# Side-chain swaps in a minibinder for a Nocardia YbaB/EbfC protein

The target is a YbaB/EbfC family nucleoid-associated protein from Nocardia.

Target sequence: MDYLDRWNEEQRRVAQDWRCKNHQIQLALAQIAARASSRHGELSATVDAHGKVTDLRITPQALRLGEIQLRKALLEAIQRAQSEAQQQVEAITRPYTEEPATITAMTFIRNILGPST

Starting binder: SEEFSEAARRVTRDAFQPTVEEMSLEQLESIASGGSGKYAYKLEPFKKGLKSIAKSEELSEEEKIEFKKEFAEVLVELFIEAYEKAKAKASQ

Predicted structure:
Amino acid sequence: MDYLDRWNEEQRRVAQDWRCKNHQIQLALAQIAARASSRHGELSATVDAHGKVTDLRITPQALRLGEIQLRKALLEAIQRAQSEAQQQVEAITRPYTEEPATITAMTFIRNILGPST
Amino acid sequence: SEEFSEAARRVTRDAFQPTVEEMSLEQLESIASGGSGKYAYKLEPFKKGLKSIAKSEELSEEEKIEFKKEFAEVLVELFIEAYEKAKAKASQ
């Protein structure tokens, strides 16, 4: 089919051009180091693009908290950093994920492959 | 027609098999399980292919419906094949 052959050639070209863009996106995501502090600055956490905590900074003031307040400060710092990291990921990837056609394709693939295979 | 459907499957596989085979096991699992959206951008080539079919002025509406069906089925086959291949390699 002449149309199908032209379609195939176009998609192969588009996929090749996409490789460079994909690499740039991956580099930008790899640079994410989202940092946030507890409400009073006793603690700060750093989180990567995957939501993994990669650093904690603890002040002497944090060491004077009781167990209950220390747990709250830790959770607050981590949760705030994770929220910031997610916002950065969304900003980098949003232009590529919000098209109705993309949503349809992703939904279809997930519905077929869905729960762990 | 059956000839059209088979050609549509063939060109879809030819166009996208290398793209799917480049994906890591982690990426395949995330996409398949509906995990975070962080790998959703890797579906962009498939989105553009699907949009190209939908916007065609050379295909009848019946041919568009059939091509979209074959396109989706081939992508699922490619993801399953890539997943099984990646799982076998990881168990070595």
């Amino acid at each position: 089919m002449d149309y199908l052959d032209r379609w195939n050639e176009e998609q192969r070209r588009v996929a090749q051009d996409w490789r460079c863009k994909n690499h740039q996106i991956q580099l930008a995501l790899a640079q994410i180091a989202a940092r946030a502090s507890s409400r009073h600055g006793e603690l700060s956490a750093t989180v990567d693009a995957h939501g993994k905590v990669t650093d904690l900074r603890i002040t002497p003031q944090a060491l004077r908290l009781g167990e209950i307040q220390l747990r709250k400060a830790l959770l607050e710092a981590i949760q705030r950093a994770q929220s910031e990291a997610q916002q950065q990921v969304e900003a980098i990837t949003r232009p590529y994920t919000e098209e109705p056609a993309t949503i349809t394709a992703m939904t279809f693939i997930r519905n077929i492959l869905g729960p762990s295979t | 027609s059956e000839e059209f459907s088979e050609a549509a499957r063939r060109v879809t596989r030819d166009a996208f098999q290398p793209t799917v085979e480049e994906m890591s096991l982690e990426q395949l699992e995330s996409i398949a399980s509906g995990g975070s959206g962080k790998y959703a951008y890797k579906l962009e080539p498939f989105k553009k292919g699907l949009k190209s079919i939908a916007k065609s002025e050379e295909l009848s509406e019946e041919e568009k419906i059939e091509f979209k069906k074959e396109f989706a089925e081939v992508l699922v086959e490619l993801f399953i094949e890539a997943y099984e291949k990646a799982k076998a390699k990881a168990s070595q």

All structures and binding outcomes here are computed predictions, not measurements.

## Trial 1: tryptophan in place of Glu44

Glu44, in the binder's third helix, rests against target Trp18. Tryptophan in its place gives a far better predicted binder, which becomes the parent sequence. The new ring keeps target Trp18 and reaches Val14 and Tyr96. A broad aromatic face probably suits this nonpolar patch better than a carboxylate, which is costly to remove from water.

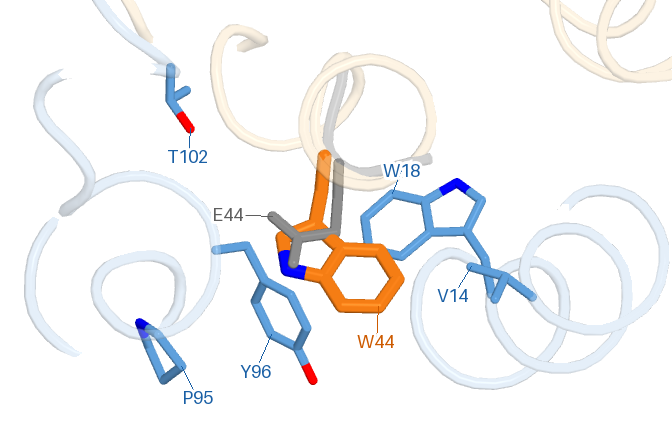
Tryptophan (orange) in place of Glu44 (gray), with target residues including Val14, Trp18 and Tyr96 in blue. Throughout, dashed lines are the polar contacts of just the one model drawn; the text counts only contacts that most of the models share.

## Trial 2: serine in place of Thr12, valine in place of Leu50, aspartate in place of Glu58

Thr12 grazes target Trp7, Leu50 has no steady partner, and the loop residue Glu58 meets target Tyr3 and forms a salt bridge with Arg6. Following these swaps, the binder is expected to bind about as tightly as the parent sequence, which stays. All three positions keep their contacts, and the shorter acid still reaches target Arg6.

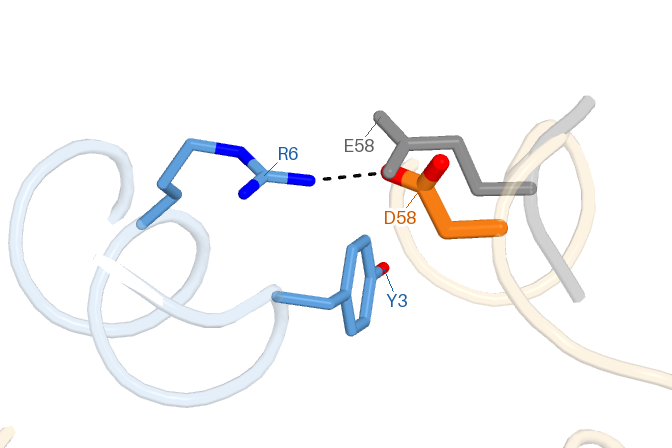
Aspartate in place of Glu58, beside target Tyr3 and Arg6.

## Trial 3: methionine in place of Lys47, arginine in place of Val76

Lys47, in the third helix, touches target Thr102 and hydrogen-bonds to the backbone of Tyr96. Val76, in the fourth, lies against target Ile112. Against the parent sequence, this variant wins on predicted affinity, and both swaps carry forward. Met47 gives up the hydrogen bond but spans target Thr102, Ala105 and Met106, while Arg76 keeps target Ile112. Wider nonpolar contact may help, though neither swap is tested alone.

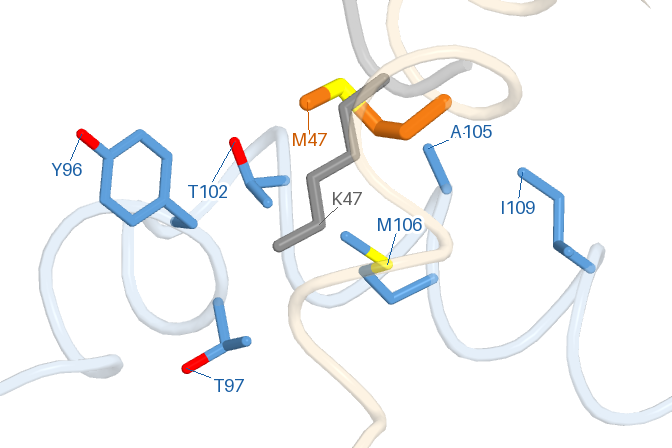
Methionine in place of Lys47, near target Tyr96, Thr102, Ala105 and Met106.

## Trial 4: leucine in place of Ala32 and Lys38, isoleucine in place of Leu75

Ala32 and Leu75 only brush the target around Leu113, and the loop residue Lys38 hydrogen-bonds to target His50. These swaps yield a tighter predicted binder, the new parent sequence. Leu38 settles among target Leu29, Ala49, His50 and Val89, Leu32 meets target Leu113, and Ile75 stays peripheral. Covering these largely hydrophobic surfaces plausibly helps, but the credit cannot be divided.

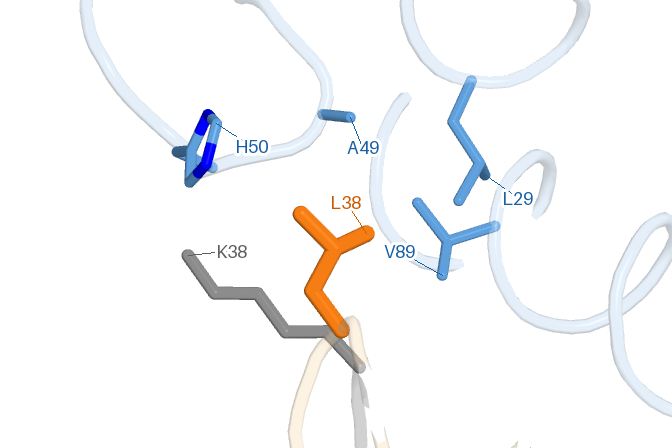
Leucine in place of Lys38, among target Leu29, Ala49, His50 and Val89.

## Trial 5: methionine in place of Ala8, tyrosine in place of Phe16

In the first helix, Ala8 skims target Leu4, and Phe16 lies against target Trp7 and Gln11. With both swaps applied, predicted binding is maintained, and the parent sequence stands. Met8 meets target Leu4 more fully, to no evident benefit, and Tyr16 keeps the old ring's partners.

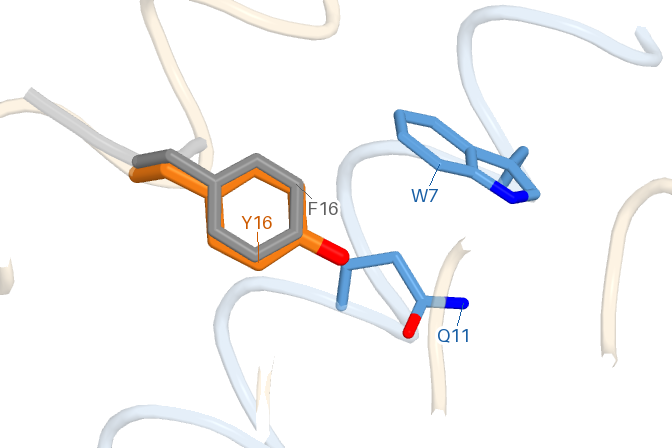
Tyrosine in place of Phe16, beside target Trp7 and Gln11.

## Trial 6: alanine in place of Ser33, aspartate in place of Leu38, histidine in place of Ala72

Ser33 grazes target Pro115, Leu38 fills the pocket by target Leu29 and Val89, and Ala72 touches target Ile112. The resulting binder is predicted to be far looser than the parent sequence and is dropped. His72 hydrogen-bonds to the backbone of target Ile112, but Ala33 has no steady contact and Asp38 only skirts the pocket. A short, charged side chain at this nonpolar site is the likeliest cause.

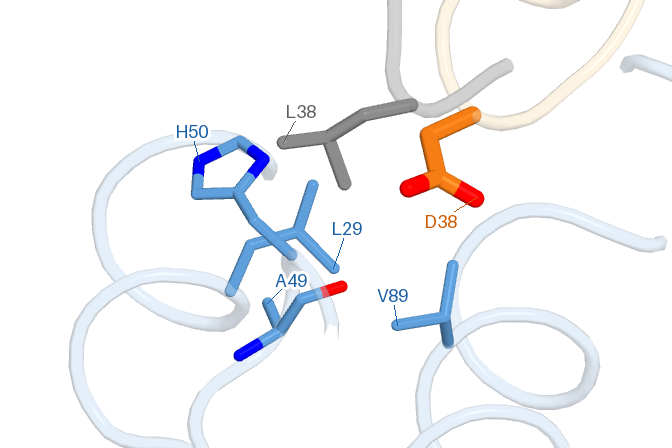
Aspartate in place of Leu38, with target Leu29, Ala49, His50 and Val89.

## Trial 7: alanine in place of Leu38, arginine in place of Phe67, leucine in place of Phe79

Leu38 occupies its pocket, while in the fourth helix Phe67 covers target Tyr3, Leu4 and Trp7, and Phe79 meets target Leu113. Together the swaps give a far worse predicted binder, which is discarded. Ala38 and Arg67 keep only glancing contacts, Leu79 has no steady one, and the binder shifts on the target. Weakening several hydrophobic sites at once probably accounts for the loss.

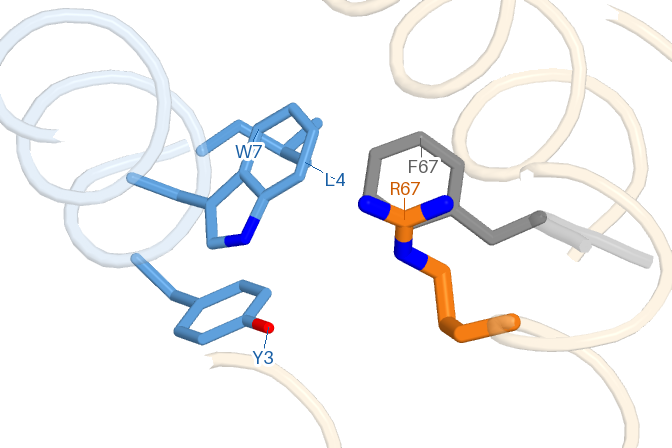
Arginine in place of Phe67, near target Tyr3, Leu4 and Trp7.

## Trial 8: tyrosine in place of Lys42, lysine in place of Arg76

Lys42 hydrogen-bonds to target Asn22 and Gln26, and Arg76 now does so to the backbone of target Ile112. Following these swaps, the binder is expected to bind less tightly, so the parent sequence stays. Lys76 preserves the backbone bond, whereas Tyr42 loses its bonds and only brushes the surface. The target's amides may need a flexible donor that a stiff ring cannot replace.

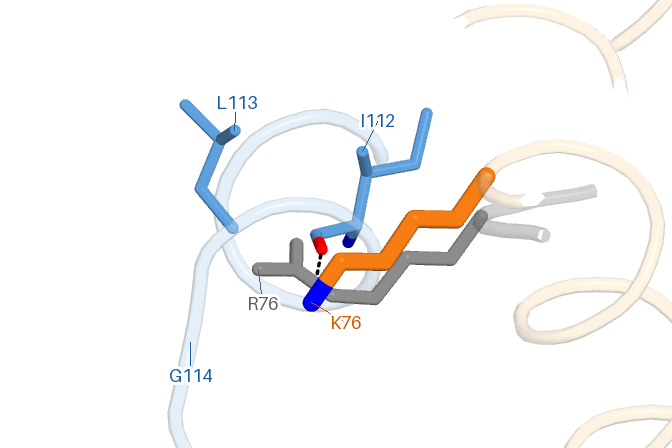
Lysine in place of Arg76, beside target Ile112, Leu113 and Gly114.

## Trial 9: alanine in place of Pro45, isoleucine in place of Leu59

Pro45, in the third helix, rests on target Trp18, and the loop residue Leu59 on target Tyr3. Against the parent sequence, this variant loses on predicted affinity and is set aside. Both new residues keep those partners, although binder Trp44 loses target Val14. The contacts do not clearly explain the decline.

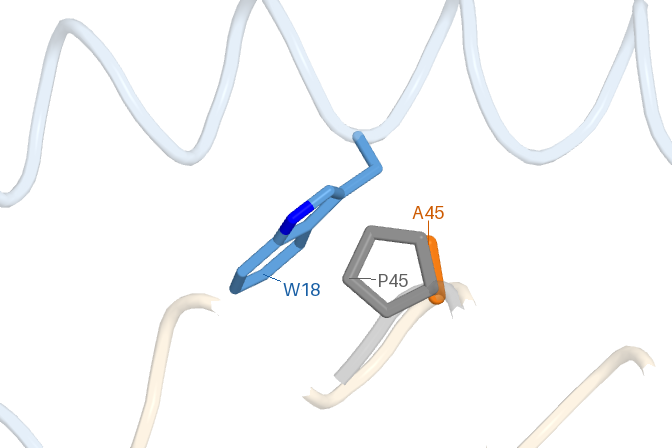
Alanine in place of Pro45, against target Trp18.

## Trial 10: tryptophan in place of Ser33, arginine in place of Tyr41, methionine in place of Ala72

Ser33 skims target Pro115, Ala72 touches target Ile112, and Tyr41 sits among target Trp18, Ile25, Leu29 and Thr93. These swaps yield a far looser predicted binder and are not kept. Trp33 finds no steady partner, and Met72 adds target Asn111. Arg41 retains only target Trp18, and nearby binder Leu38 loses most of its pocket, suggesting that the tyrosine supports this whole hydrophobic region.

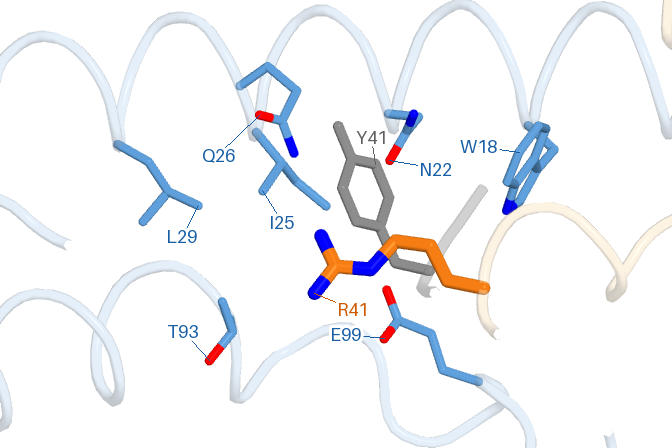
Arginine in place of Tyr41, near target Trp18, Ile25, Leu29 and Thr93.

## Trial 11: isoleucine in place of Leu38, arginine in place of Pro45

Leu38 fills the pocket by target Leu29, and Pro45 touches target Trp18. With these swaps applied, predicted binding is about level, and the parent sequence stays. Ile38, similarly sized and hydrophobic, reproduces the pocket contacts. Arg45 hydrogen-bonds to target Gln11 and lies along Val14, Ala15 and Trp18, gains perhaps offset as binder Trp44 loses target Val14.

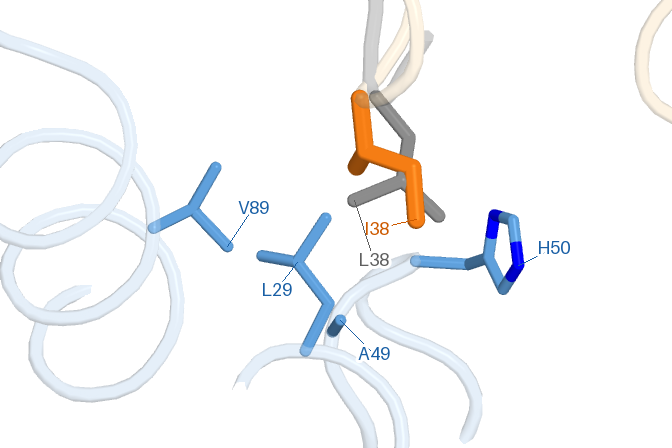
Isoleucine in place of Leu38, among target Leu29, Ala49, His50 and Val89.

## Trial 12: tyrosine in place of Pro45, isoleucine in place of Ser52

Pro45 meets target Trp18, and Ser52, further along the same helix, hydrogen-bonds to target Glu10. The resulting binder is far looser than the parent sequence in the prediction, and is dropped. Ile52 trades that bond for contact with target Trp7. Tyr45 spreads over target Val14, Ala15 and Trp18, while binder Trp44 loses target Val14 and Tyr96. Crowding of the tryptophan, the lost bond, or both may be responsible.

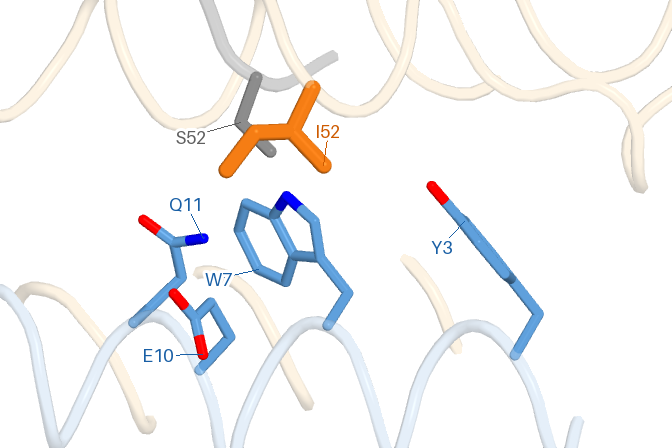
Isoleucine in place of Ser52, near target Trp7 and Glu10.

## Trial 13: tryptophan in place of Met47

Met47 lies against target Thr102 and Ala105. Tryptophan here brings no real change in predicted binding, and methionine stays. The ring meets target Ala101 instead, apparently exchanging one modest nonpolar contact for another.

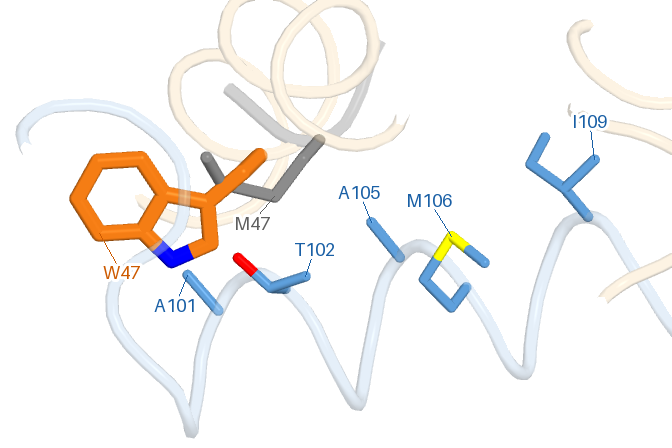
Tryptophan in place of Met47, near target Ala101, Thr102 and Ala105.

## Trial 14: valine in place of Ala15, aspartate in place of Glu58

Binder Ala15 lightly touches the target around Asn8 and Gln11, and Glu58 pairs with target Arg6 beside Tyr3. Following these swaps, the binder is expected to bind about as tightly as the parent sequence, which remains. Asp58 again keeps the salt bridge. Val15 presses on target Asn8 and Gln11, but binder Phe16 loses the latter, so the changes may cancel.

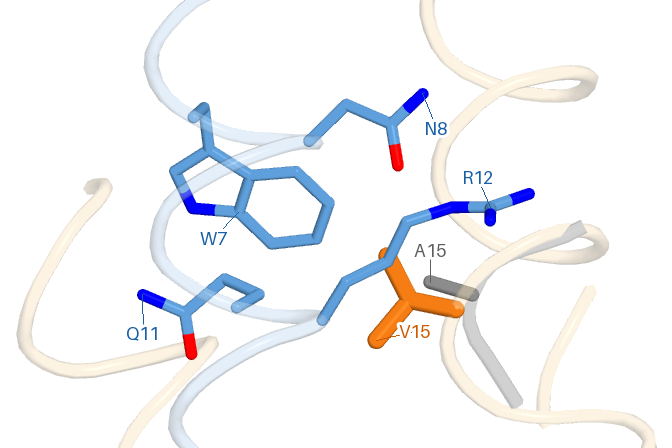
Valine in place of binder Ala15, near target Trp7, Asn8, Gln11 and Arg12.

## Trial 15: aspartate in place of Pro45

Pro45 sits against target Trp18. Compared with the parent sequence, the aspartate variant loses on predicted affinity and is not kept. Asp45 still touches target Trp18, so the cost may come from placing a carboxylate against an aromatic face without a polar partner, or from losing proline's rigidity.

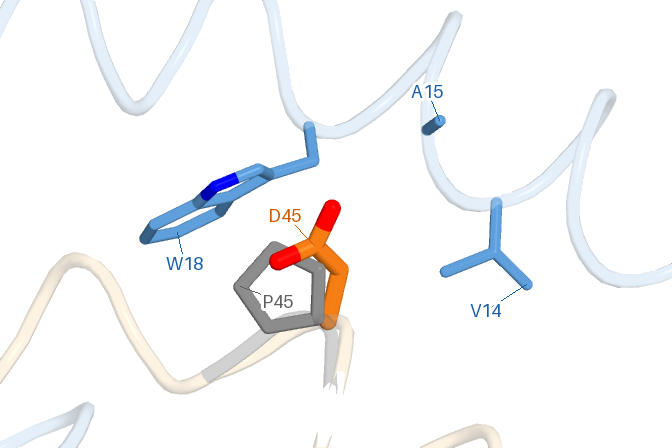
Aspartate in place of Pro45, near target Val14, Ala15 and Trp18.

## Trial 16: glutamine in place of Ile53

Ile53, in the third helix, leans on target Trp7. Glutamine here yields a binder predicted to match the parent sequence, which stays. Gln53 only grazes target Tyr3 and Trp7, suggesting that the isoleucine's contact is dispensable.

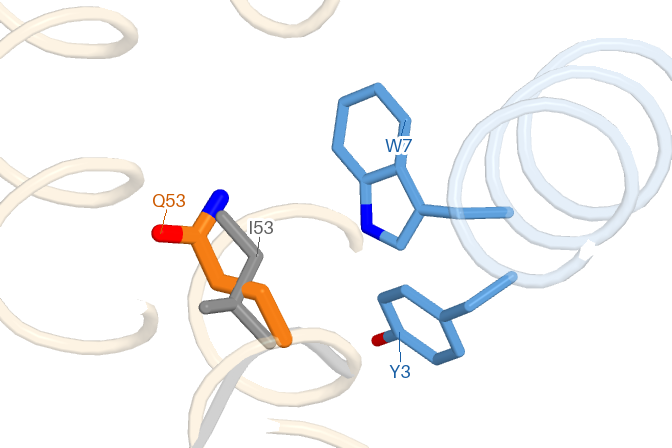
Glutamine in place of Ile53, near target Tyr3 and Trp7.

## Trial 17: histidine in place of Ser52, tryptophan in place of Phe71

Ser52 hydrogen-bonds to target Glu10, and Phe71 bridges target Trp7 and Ile109. With both swaps applied, predicted binding is maintained, and neither is adopted. His52 hydrogen-bonds to target Tyr3 and touches Trp7 and Glu10, while Trp71 adds target Phe108. The larger rings seem to fit, but their extra contacts bring no clear gain.

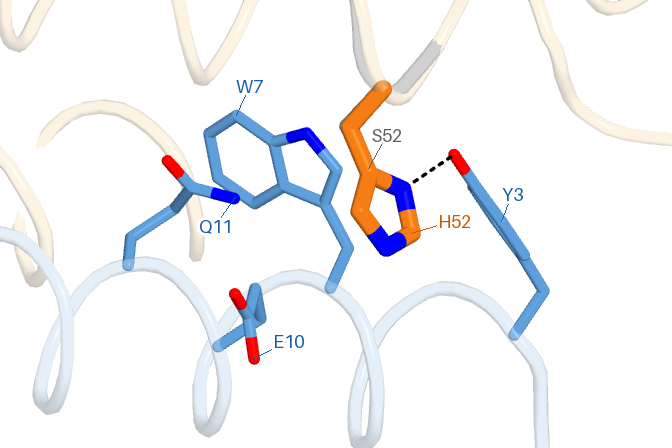
Histidine in place of Ser52, near target Tyr3, Trp7 and Glu10.

## Trial 18: leucine in place of Phe67

Phe67 covers target Tyr3, Leu4 and Trp7. With leucine there, the binder is predicted to be about as tight as the parent sequence, which stays. Leu67 keeps only target Leu4, so an aromatic ring appears unnecessary here.

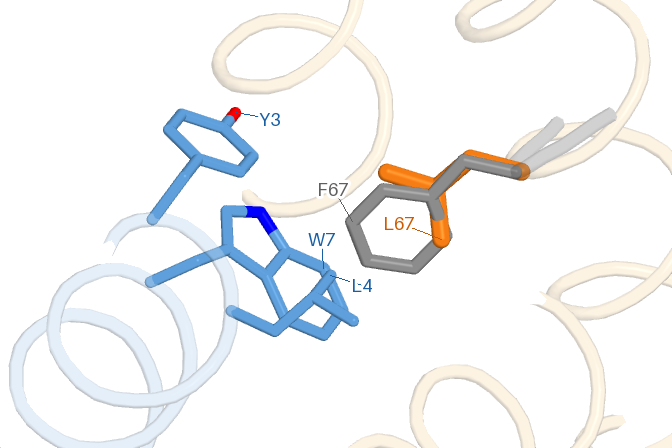
Leucine in place of Phe67, near target Tyr3, Leu4 and Trp7.

## What the predictions favor

The best design is the parent sequence from trial 4, carrying Leu32, Leu38, Trp44, Met47, Ile75 and Arg76. It is predicted to bind far better than the starting binder, with a confidently modelled interface.

Best design: SEEFSEAARRVTRDAFQPTVEEMSLEQLESILSGGSGLYAYKLWPFMKGLKSIAKSEELSEEEKIEFKKEFAEVIRELFIEAYEKAKAKASQ

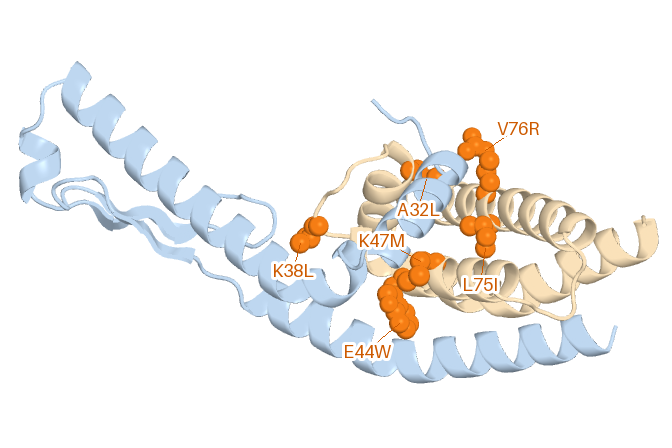
The whole complex, with the target pale blue, the binder pale orange and side chains that differ from the start as orange spheres.

The predictions favor hydrophobic coverage by the binder's third helix and the loop before it. The clearest case is tryptophan at binder position 44, against target Val14, Trp18 and Tyr96. Less directly, grouped swaps support leucine or isoleucine at 38 for the pocket by target Leu29 and Val89, tyrosine at 41, and lysine at 42 for target Asn22 and Gln26. Methionine or tryptophan serves at 47, and either acid at 58 pairs with target Arg6.

The predictions disfavor aspartate at binder position 45, where proline is the safe choice. Small or charged residues at 38, arginine at 41 and tyrosine at 45 are also suspect, though each appears only alongside other swaps. Added contacts alone do not raise predicted affinity, especially when they come at the expense of Trp44 or Leu38.